The target is the zinc-dependent sulfurtransferase SufU from Pseudomonadota.

Target sequence: MSSALRQLYQDVIMEHSRNPRNVGKMDDANAEANGNNPLCGDKISVYVKLDREIIVDAKFDARGCAISVACASMMTEMLKGKTIQEAKGAYARFVDLLTSSDIPSIPKDEILSSLMGVREFPTRIKCATLPWQTLVAAIDGSAKIVTTE

Starting minibinder: PPLTPAERDHEEFLRRERAILARALRRPGDSDEEYARRRERMFEELLALHNWWEERRAERRAAQ

Folding the sequences together gives this model.
């Protein structure tokens, strides 16, 4: 109980929710998408500038819980300079980290491991995955509203 | 259109979460002990908030 909540609201999560990186619309984005969590109403827009296979820049604008905002902040920060394949790989590992029935090996990526506490709060898993689902939709050339589920 | 019950509860969750986190900021001059006590209070308040959220979810399901 107390341990799970402390894991969920770690200092790094709270810092990113209070001072999110890469917030705002990107006028020169060439990939973007919108997402919402229909269970609760979290909303996000993700803006990406792609140069061939490289994510040159990423920004977001969101209205949601601290977990959703922190996840979007961390996602955009870690993916700048990465390839599309690296981003999709990171997303797949993140989903596995949150949903696996086994205790997964902690990835070397410190940022993703900070969200382990979400596993103990099933209704918060969608908050953490929404930014990533929206990013993948933007990369796949879709300018549509992404819904968690 | 008007907010659904789930949307209203989520707006309340966001408001309360934000207030709890804001009250728990480290303050200039805090000792480590003072900050630790503020963080413990934060976790107590967050626990109550998450319990409230789960109770509201259960009430909404029962009302369907």
């Amino acid at each position: 109980m107390s341990s799970a909540l402390r894991q969920l609201y770690q200092d790094v999560i709270m810092e990113h929710s209070r001072n999110p990186r890469n917030v705002g619309k990107m006028d020169d984005a060439n990939a973007e998408a919108n997402g919402n969590n229909p269970l609760c109403g979290d909303k996000i827009s993700v803006y990406v500038k792609l140069d061939r296979e490289i994510i040159v820049d990423a920004k977001f604008d969101a209205r949601g819980c601290a977990i959703s905002v922190a996840c979007a902040s961390m996602m955009t920060e870690m993916l700048k300079g990465k390839t599309i394949q690296e981003a999709k790989g990171a997303y797949a590992r993140f989903v596995d980290l949150l949903t696996s029935s086994d205790i997964p090996s902690i990835p070397k990526d410190e940022i993703l491991s900070s969200l382990m506490g979400v596993r103990e709060f099933p209704t918060r898993i969608k908050c953490a995955t929404l930014p990533w689902q929206t990013l993948v939709a933007a990369i796949d050339g879709s300018a549509k509203i992404v819904t968690t589920e | 259109p008007p907010l659904t019950p789930a949307e209203r509860d989520h707006e309340e969750f966001l408001r309360r979460e934000r207030a709890i986190l804001a009250r728990a900021l480290r303050r200039p001059g805090d000792s480590d002990e003072e900050y630790a006590r503020r963080r413990e209070r934060m976790f107590e308040e967050l626990l109550a908030l998450h319990n409230w959220w789960e109770e509201r979810r259960a009430e909404r399901r029962a009302a369907q």

Every structure and binding outcome here was computed, and none was measured.

## Mutant 1: positions 43 and 50

Phe43→Trp/His50→Asn altered the binder's second helix. Phe43 had rested on target Leu5 and Arg6, while His50 touched Leu5, Tyr9 and Phe121 and hydrogen-bonded to Tyr9. Computed binding went up sharply, and this mutant became the parent. In a shifted pose, Trp43 reached target Met1, Arg6, Tyr9, Gln10, Glu120 and Phe121, and Asn50 hydrogen-bonded to Thr123 and Arg124. The larger ring probably bridged two target helices while the amide suited its polar neighbours, although their contributions were not separated.

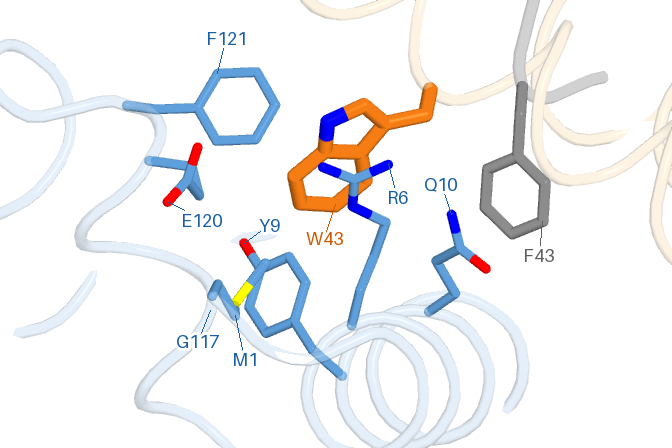
Phe43→Trp near target Arg6, Tyr9, Gln10 and Phe121, with the old side chain gray, the new one orange and target residues blue. Here and below, any dashes link polar atoms that lie close in one sampled model; the discussion ignores those that don't recur across predictions.

## Mutant 2: positions 17, 22 and 24

In Glu17→Arg/Ala22→Ile/Ala24→Leu, the original glutamate had touched target Cys65 and Ala66 and hydrogen-bonded to the Ala66 backbone. The alanines only grazed target Arg18 and Met14, respectively. The mutant came out far behind in the prediction. It could not be placed reliably, perhaps because arginine cannot replace a carboxylate as a hydrogen-bond acceptor.

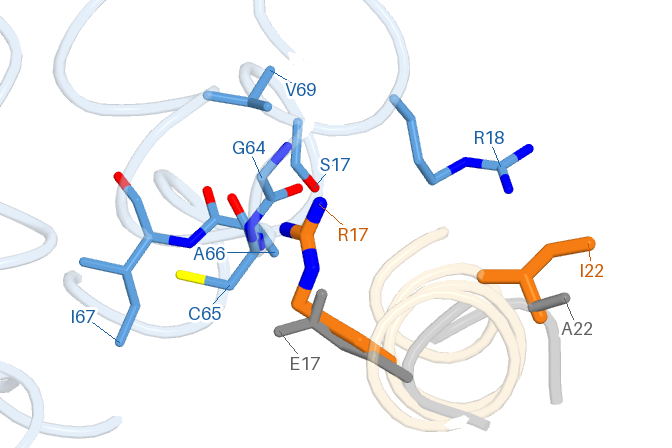
Glu17→Arg/Ala22→Ile laid onto the parent's pose, near target Arg18, Cys65 and Ala66.

## Mutant 3: positions 7, 50 and 54

Glu7→His/Asn50→Gly/Glu54→Thr replaced a slight contact with target Lys43, the hydrogen bonds to Thr123 and Arg124, and a contact with Thr123, in that order. It was far inferior by the score, and its pose was uncertain. Glycine was a plausible cause, since it removes the amide and tends to destabilize helices.

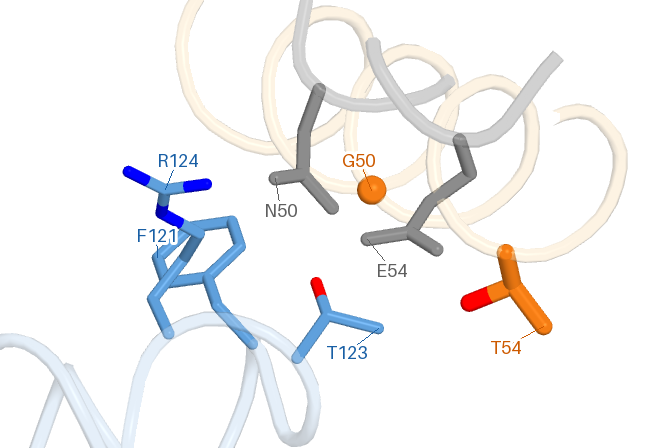
Asn50→Gly/Glu54→Thr beside target Phe121, Thr123 and Arg124.

## Mutant 4: positions 17, 21 and 25

Glu17→Arg/Leu21→Gln/Leu25→Gly again changed the partner of the target's Ala66 backbone. Binder Leu21 had brushed target Met14, Ser17 and Ala66, and Leu25, in the loop, lay against target Met14 and Arg18. Computed binding fell steeply, with no dependable placement. The recurrence cast suspicion on the arginine, though losing both leucines could also have mattered.

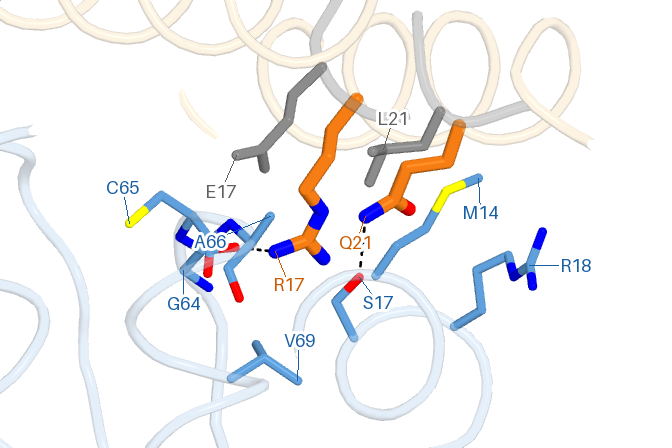
Glu17→Arg/Leu21→Gln near target Met14, Ser17, Cys65 and Ala66.

## Mutant 5: positions 39, 47 and 54

Before Arg39→Lys/Leu47→Val/Glu54→Asn, binder Arg39 had formed a salt bridge with target Asp11 and a backbone hydrogen bond with Gln10. Leu47 touched target Phe121, and Glu54 touched Thr123. The prediction was essentially level, so the parent stayed. Lysine kept both bonds, valine still met Phe121, and asparagine hydrogen-bonded to Thr123. Similar chemistry apparently sufficed.

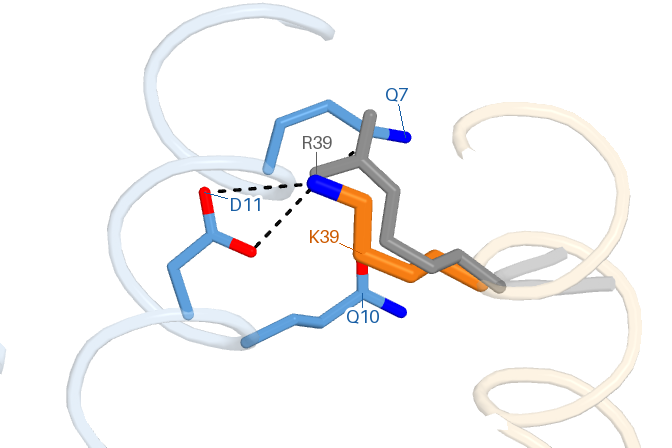
Arg39→Lys beside target Gln7, Gln10 and Asp11.

## Mutant 6: positions 11 and 13

Glu11→Met/Phe13→Glu changed first-helix residues that had formed a salt bridge with target Arg63 and lain against Arg124, respectively. The mutant finished far behind the parent in the prediction, without a trustworthy pose. Either the lost charge pair or the lost aromatic surface could have been responsible.

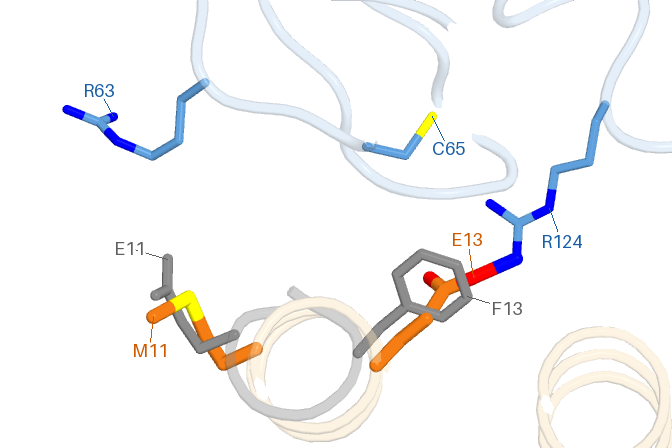
Glu11→Met/Phe13→Glu near target Arg63, Cys65 and Arg124.

## Mutant 7: positions 25 and 57

Leu25→Pro/Arg57→Lys replaced the loop leucine on target Met14 and Arg18 and the arginine on target Leu39. Computed binding went down. Both new residues barely reached those partners, and binder Asn50 lost its hydrogen bonds to target Thr123 and Arg124. Shorter side chains may have loosened both ends of the interface.

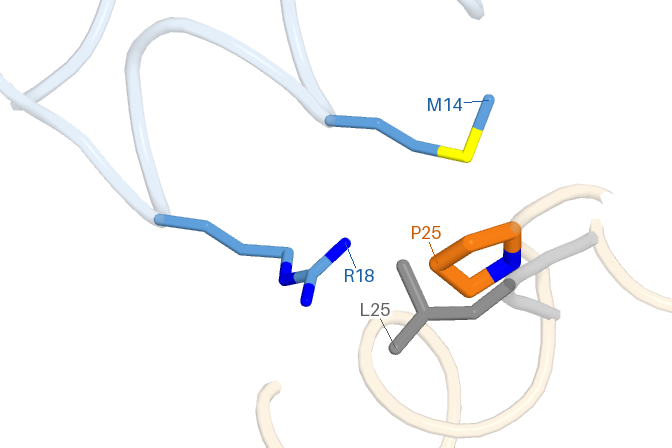
Leu25→Pro beside target Met14 and Arg18.

## Mutant 8: positions 25 and 43

Leu25→Val/Trp43→Phe shortened the same loop residue and replaced the ring spanning target Arg6, Tyr9, Gln10 and Phe121. By the score, the result was greatly inferior. The pose shifted, Val25 kept only target Arg18, and Phe43 returned to Leu5 and Arg6. Binder Leu46 also left target Phe121. This suggested that Asn50 could not secure the parent's pose without tryptophan, although the valine complicated that reading.

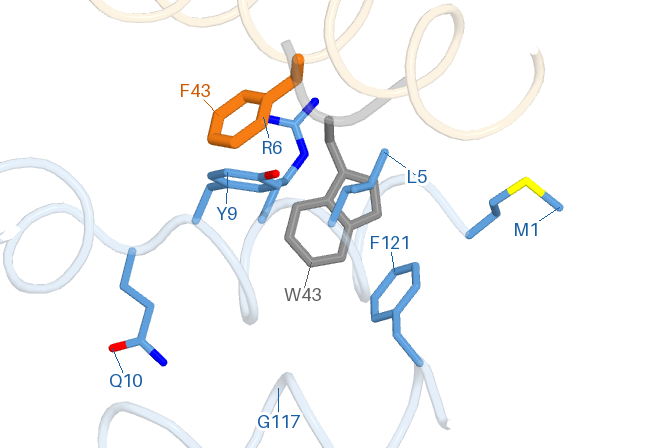
Trp43→Phe near target Leu5, Arg6, Tyr9, Gln10 and Phe121.

## Mutant 9: positions 11 and 14

Glu11→Asp/Leu14→His shortened the acid paired with target Arg63 and replaced the leucine lying across Arg63, Gly64 and Cys65. Computed binding dropped heavily, and no reliable complex emerged. A polar imidazole may have been a poor cover for the surface that leucine had buried.

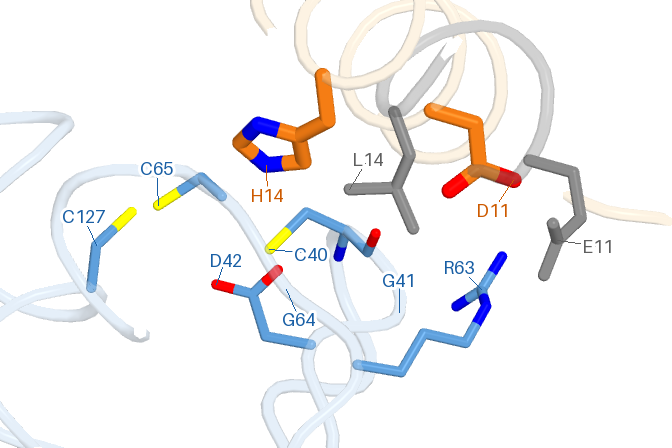
Glu11→Asp/Leu14→His near target Arg63, Gly64 and Cys65.

## Mutant 10: positions 24 and 35

Ala24→Met/Tyr35→Arg involved two binder residues that had only skimmed target Met14. The mutant came out a long way behind in the prediction. Met24 did settle against target Met14, but Arg35 found no lasting partner, the pose moved, and binder Met42 lost target Gln10 and Met14. The added hydrophobic contact may have come at the expense of the wider fit.

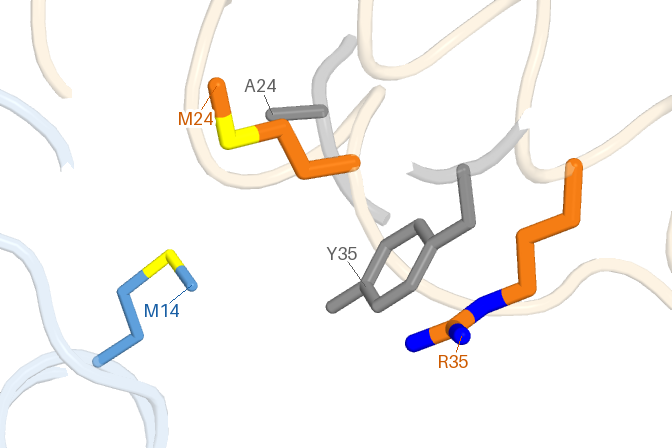
Ala24→Met/Tyr35→Arg near target Met14.

## Mutant 11: positions 11 and 43

Glu11→Asp/Trp43→Ile changed the partner of target Arg63 and the ring reaching from Arg6 to Phe121. It was inferior by the score. Binder Asp11 kept the salt bridge, making histidine the likelier problem in mutant 9. Ile43 reached only target Ser2, Leu5 and Arg6, and seemed, like phenylalanine, too small to span the site.

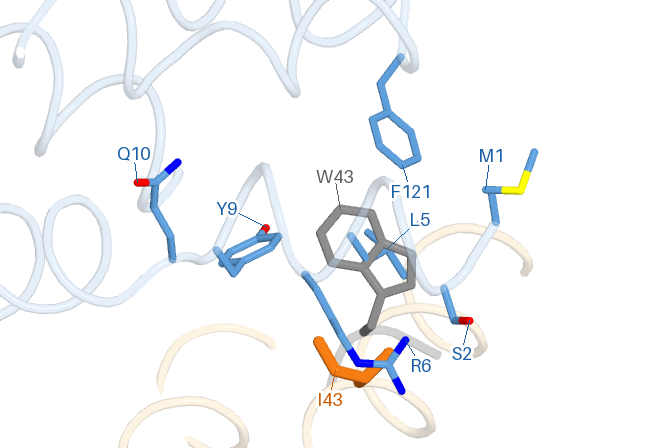
Trp43→Ile near target Ser2, Leu5, Arg6 and Phe121.

## Mutant 12: positions 32, 42 and 53

Asp32→Pro/Met42→Gln/Trp53→Phe lay along the second helix. Asp32 had no stable target contact, and Met42 touched target Gln10 and Met14. Trp53 contacted target Leu39, Cys40 and Arg124 and hydrogen-bonded to the Leu39 backbone. Computed binding went up, and this mutant became the parent.

Gln42 hydrogen-bonded to target Gln10, while Phe53 kept only Cys40. Binder His10, Phe13 and Leu21 gained contacts with target Cys40, Cys65 and Ile13, respectively. The smaller ring may have let the first helix settle, and proline may have favored the start of the second, but no substitution was tested alone.

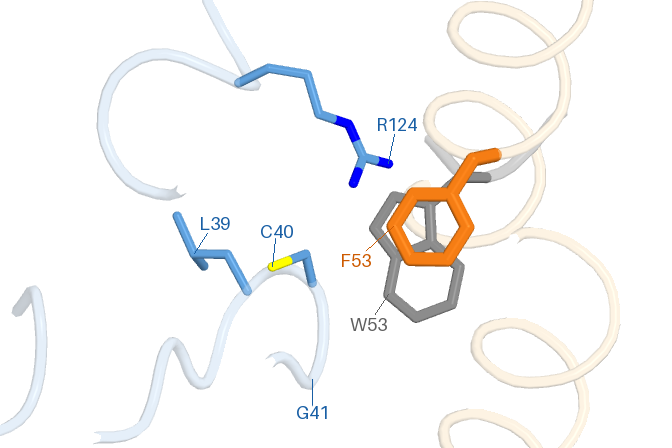
Trp53→Phe near target Leu39, Cys40 and Arg124.

## Mutant 13: positions 14 and 17

Leu14→Ser/Glu17→Phe replaced the binder residues covering target Arg63 through Ala66, including the acceptor for the Ala66 backbone. The prediction put it far behind the new parent and left its placement unresolved. Serine offered little hydrophobic surface and phenylalanine no carboxylate, so either could have undermined this patch.

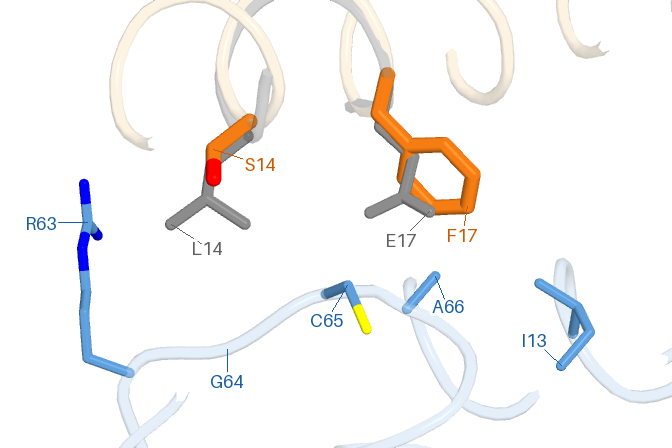
Leu14→Ser/Glu17→Phe laid onto the parent's pose, near target Arg63, Gly64, Cys65 and Ala66.

## Mutant 14: positions 10, 50 and 53

In His10→Asn/Asn50→Trp/Phe53→Pro, the original histidine had touched target Cys40 and Gly41 and hydrogen-bonded to Asp42. Asn50 had bonded to target Thr123 and Arg124, and Phe53 rested on Cys40. Computed binding went far down, with no credible pose. Tryptophan may have crowded the polar site, and proline probably disrupted the helix.

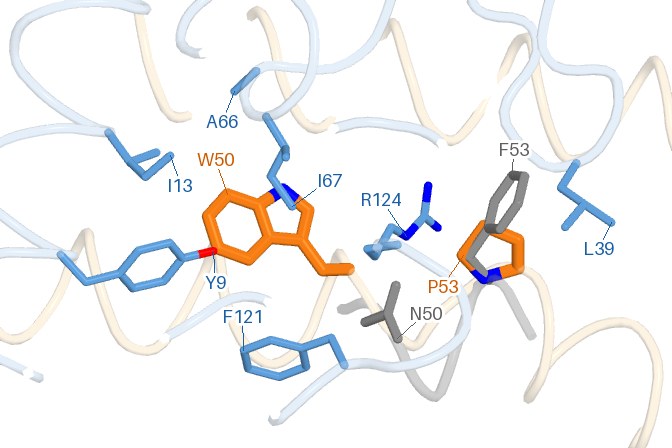
Asn50→Trp/Phe53→Pro near target Tyr9, Leu39, Phe121 and Arg124.

## Mutant 15: positions 14 and 57

Leu14→Phe/Arg57→Gln changed the leucine over target Arg63, Gly64 and Cys65 and the arginine bonded to the target's Leu39 backbone. The score barely moved, and the parent was retained. Phe14 covered target Gly41, Gly64 and Cys65, and Gln57 preserved the backbone bond, though binder His10 lost its bond to target Asp42. Set beside histidine and serine, phenylalanine suggested that position 14 needed hydrophobic bulk more than an exact shape.

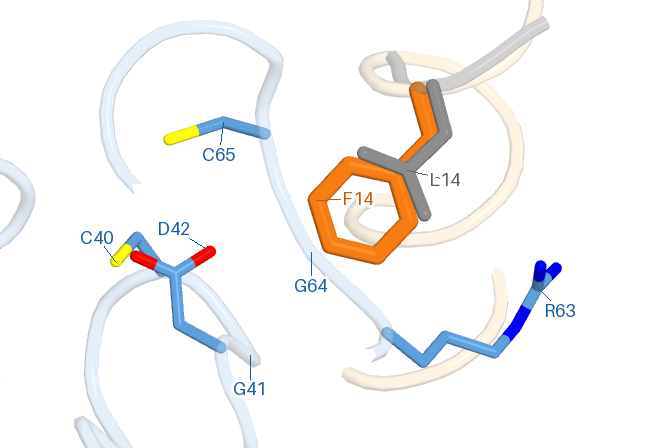
Leu14→Phe near target Gly41, Arg63, Gly64 and Cys65.

## Mutant 16: positions 21, 22 and 46

Before Leu21→Tyr/Ala22→Gln/Leu46→Ile, Leu21 had touched target Ile13, both it and Ala22 made backbone hydrogen bonds with target Arg18, and Leu46 met Phe121. Computed binding held roughly steady, leaving the parent in place. Tyr21 reached target Ile13, Met14 and Ala66, Gln22 bonded to Arg18, and Ile46 kept Phe121. Small losses elsewhere, such as binder Leu25 leaving target Met14, may have offset the gains.

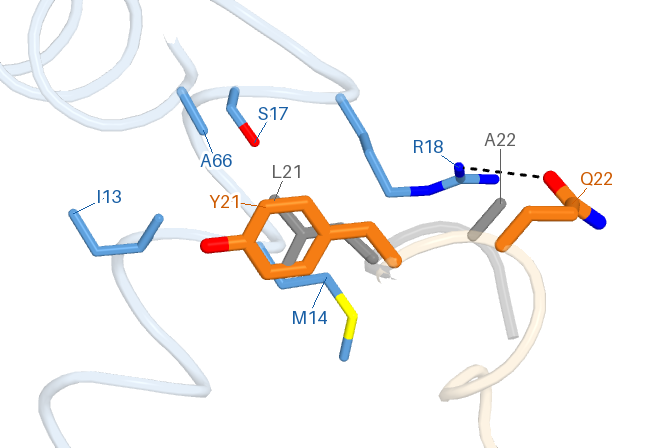
Leu21→Tyr/Ala22→Gln near target Ile13, Met14, Arg18 and Ala66.

## Mutant 17: positions 11, 18 and 54

Glu11→Lys/Arg18→Thr/Glu54→Lys replaced the acid paired with target Arg63, a binder arginine close to that same positive charge, and a glutamate hydrogen-bonded to target Thr123. The mutant was far inferior by the score. Lys11 and Thr18 made no persistent contacts, and Lys54 touched Thr123 without bonding. Placing lysines near target Arg63 and Arg124 probably outweighed any relief from removing the binder's arginine.

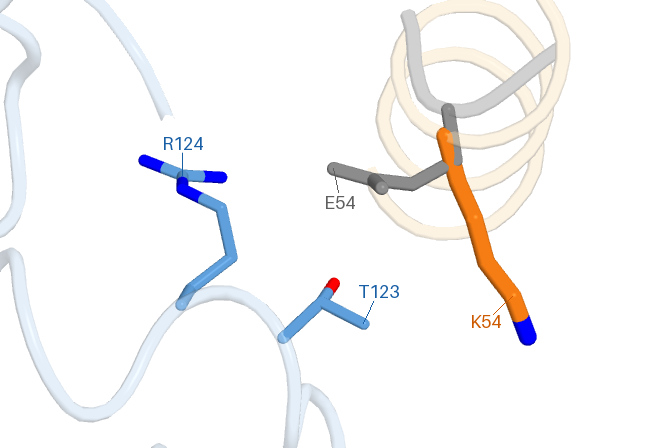
Glu54→Lys beside target Thr123 and Arg124.

## The best design

Mutant 12 was the best overall, carrying Asp32→Pro/Met42→Gln/Phe43→Trp/His50→Asn/Trp53→Phe. It came out far ahead of the starting design in the prediction, with a confidently modelled interface.

Final sequence: PPLTPAERDHEEFLRRERAILARALRRPGDSPEEYARRRERQWEELLALNNWFEERRAERRAAQ

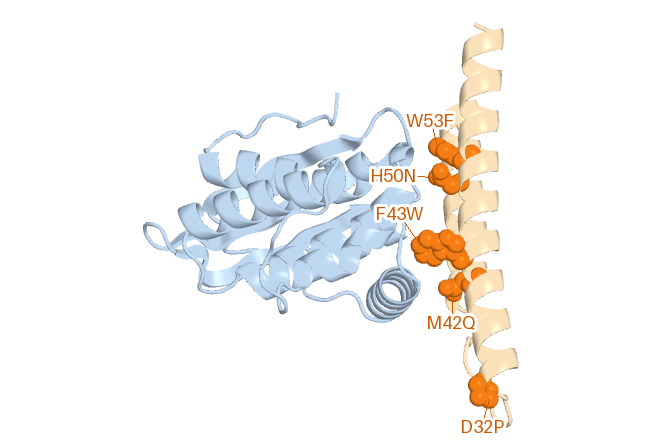
The final complex, with the target pale blue, the binder pale orange and side chains that differ from the start shown as orange spheres.

## What the predictions favored

On the binder's second helix, the predictions favored Trp43 spanning target Arg6, Tyr9, Gln10 and Phe121, with a small polar Asn50 bonding to Thr123 and Arg124. Aliphatic residues at binder positions 46 and 47 suited target Phe121, and a positive residue at 39 suited target Asp11. Gln42 and Phe53 were favored together with Pro32, while positions 54 and 57 accepted amides that hydrogen-bonded to target Thr123 and Leu39.

On the first helix, the best models placed His10 by target Cys40 and Asp42, an acid at 11 against Arg63, Phe13 against Arg124, leucine or phenylalanine at 14 over Gly64 and Cys65, and Glu17 at the Ala66 backbone.

The predictions argued against shrinking binder Trp43 or Leu25, putting polar residues at 14, removing the acids at 11 or 17, and placing glycine or proline in the middle of a helix. Because every mutant combined substitutions, these preferences remained inferences about individual positions.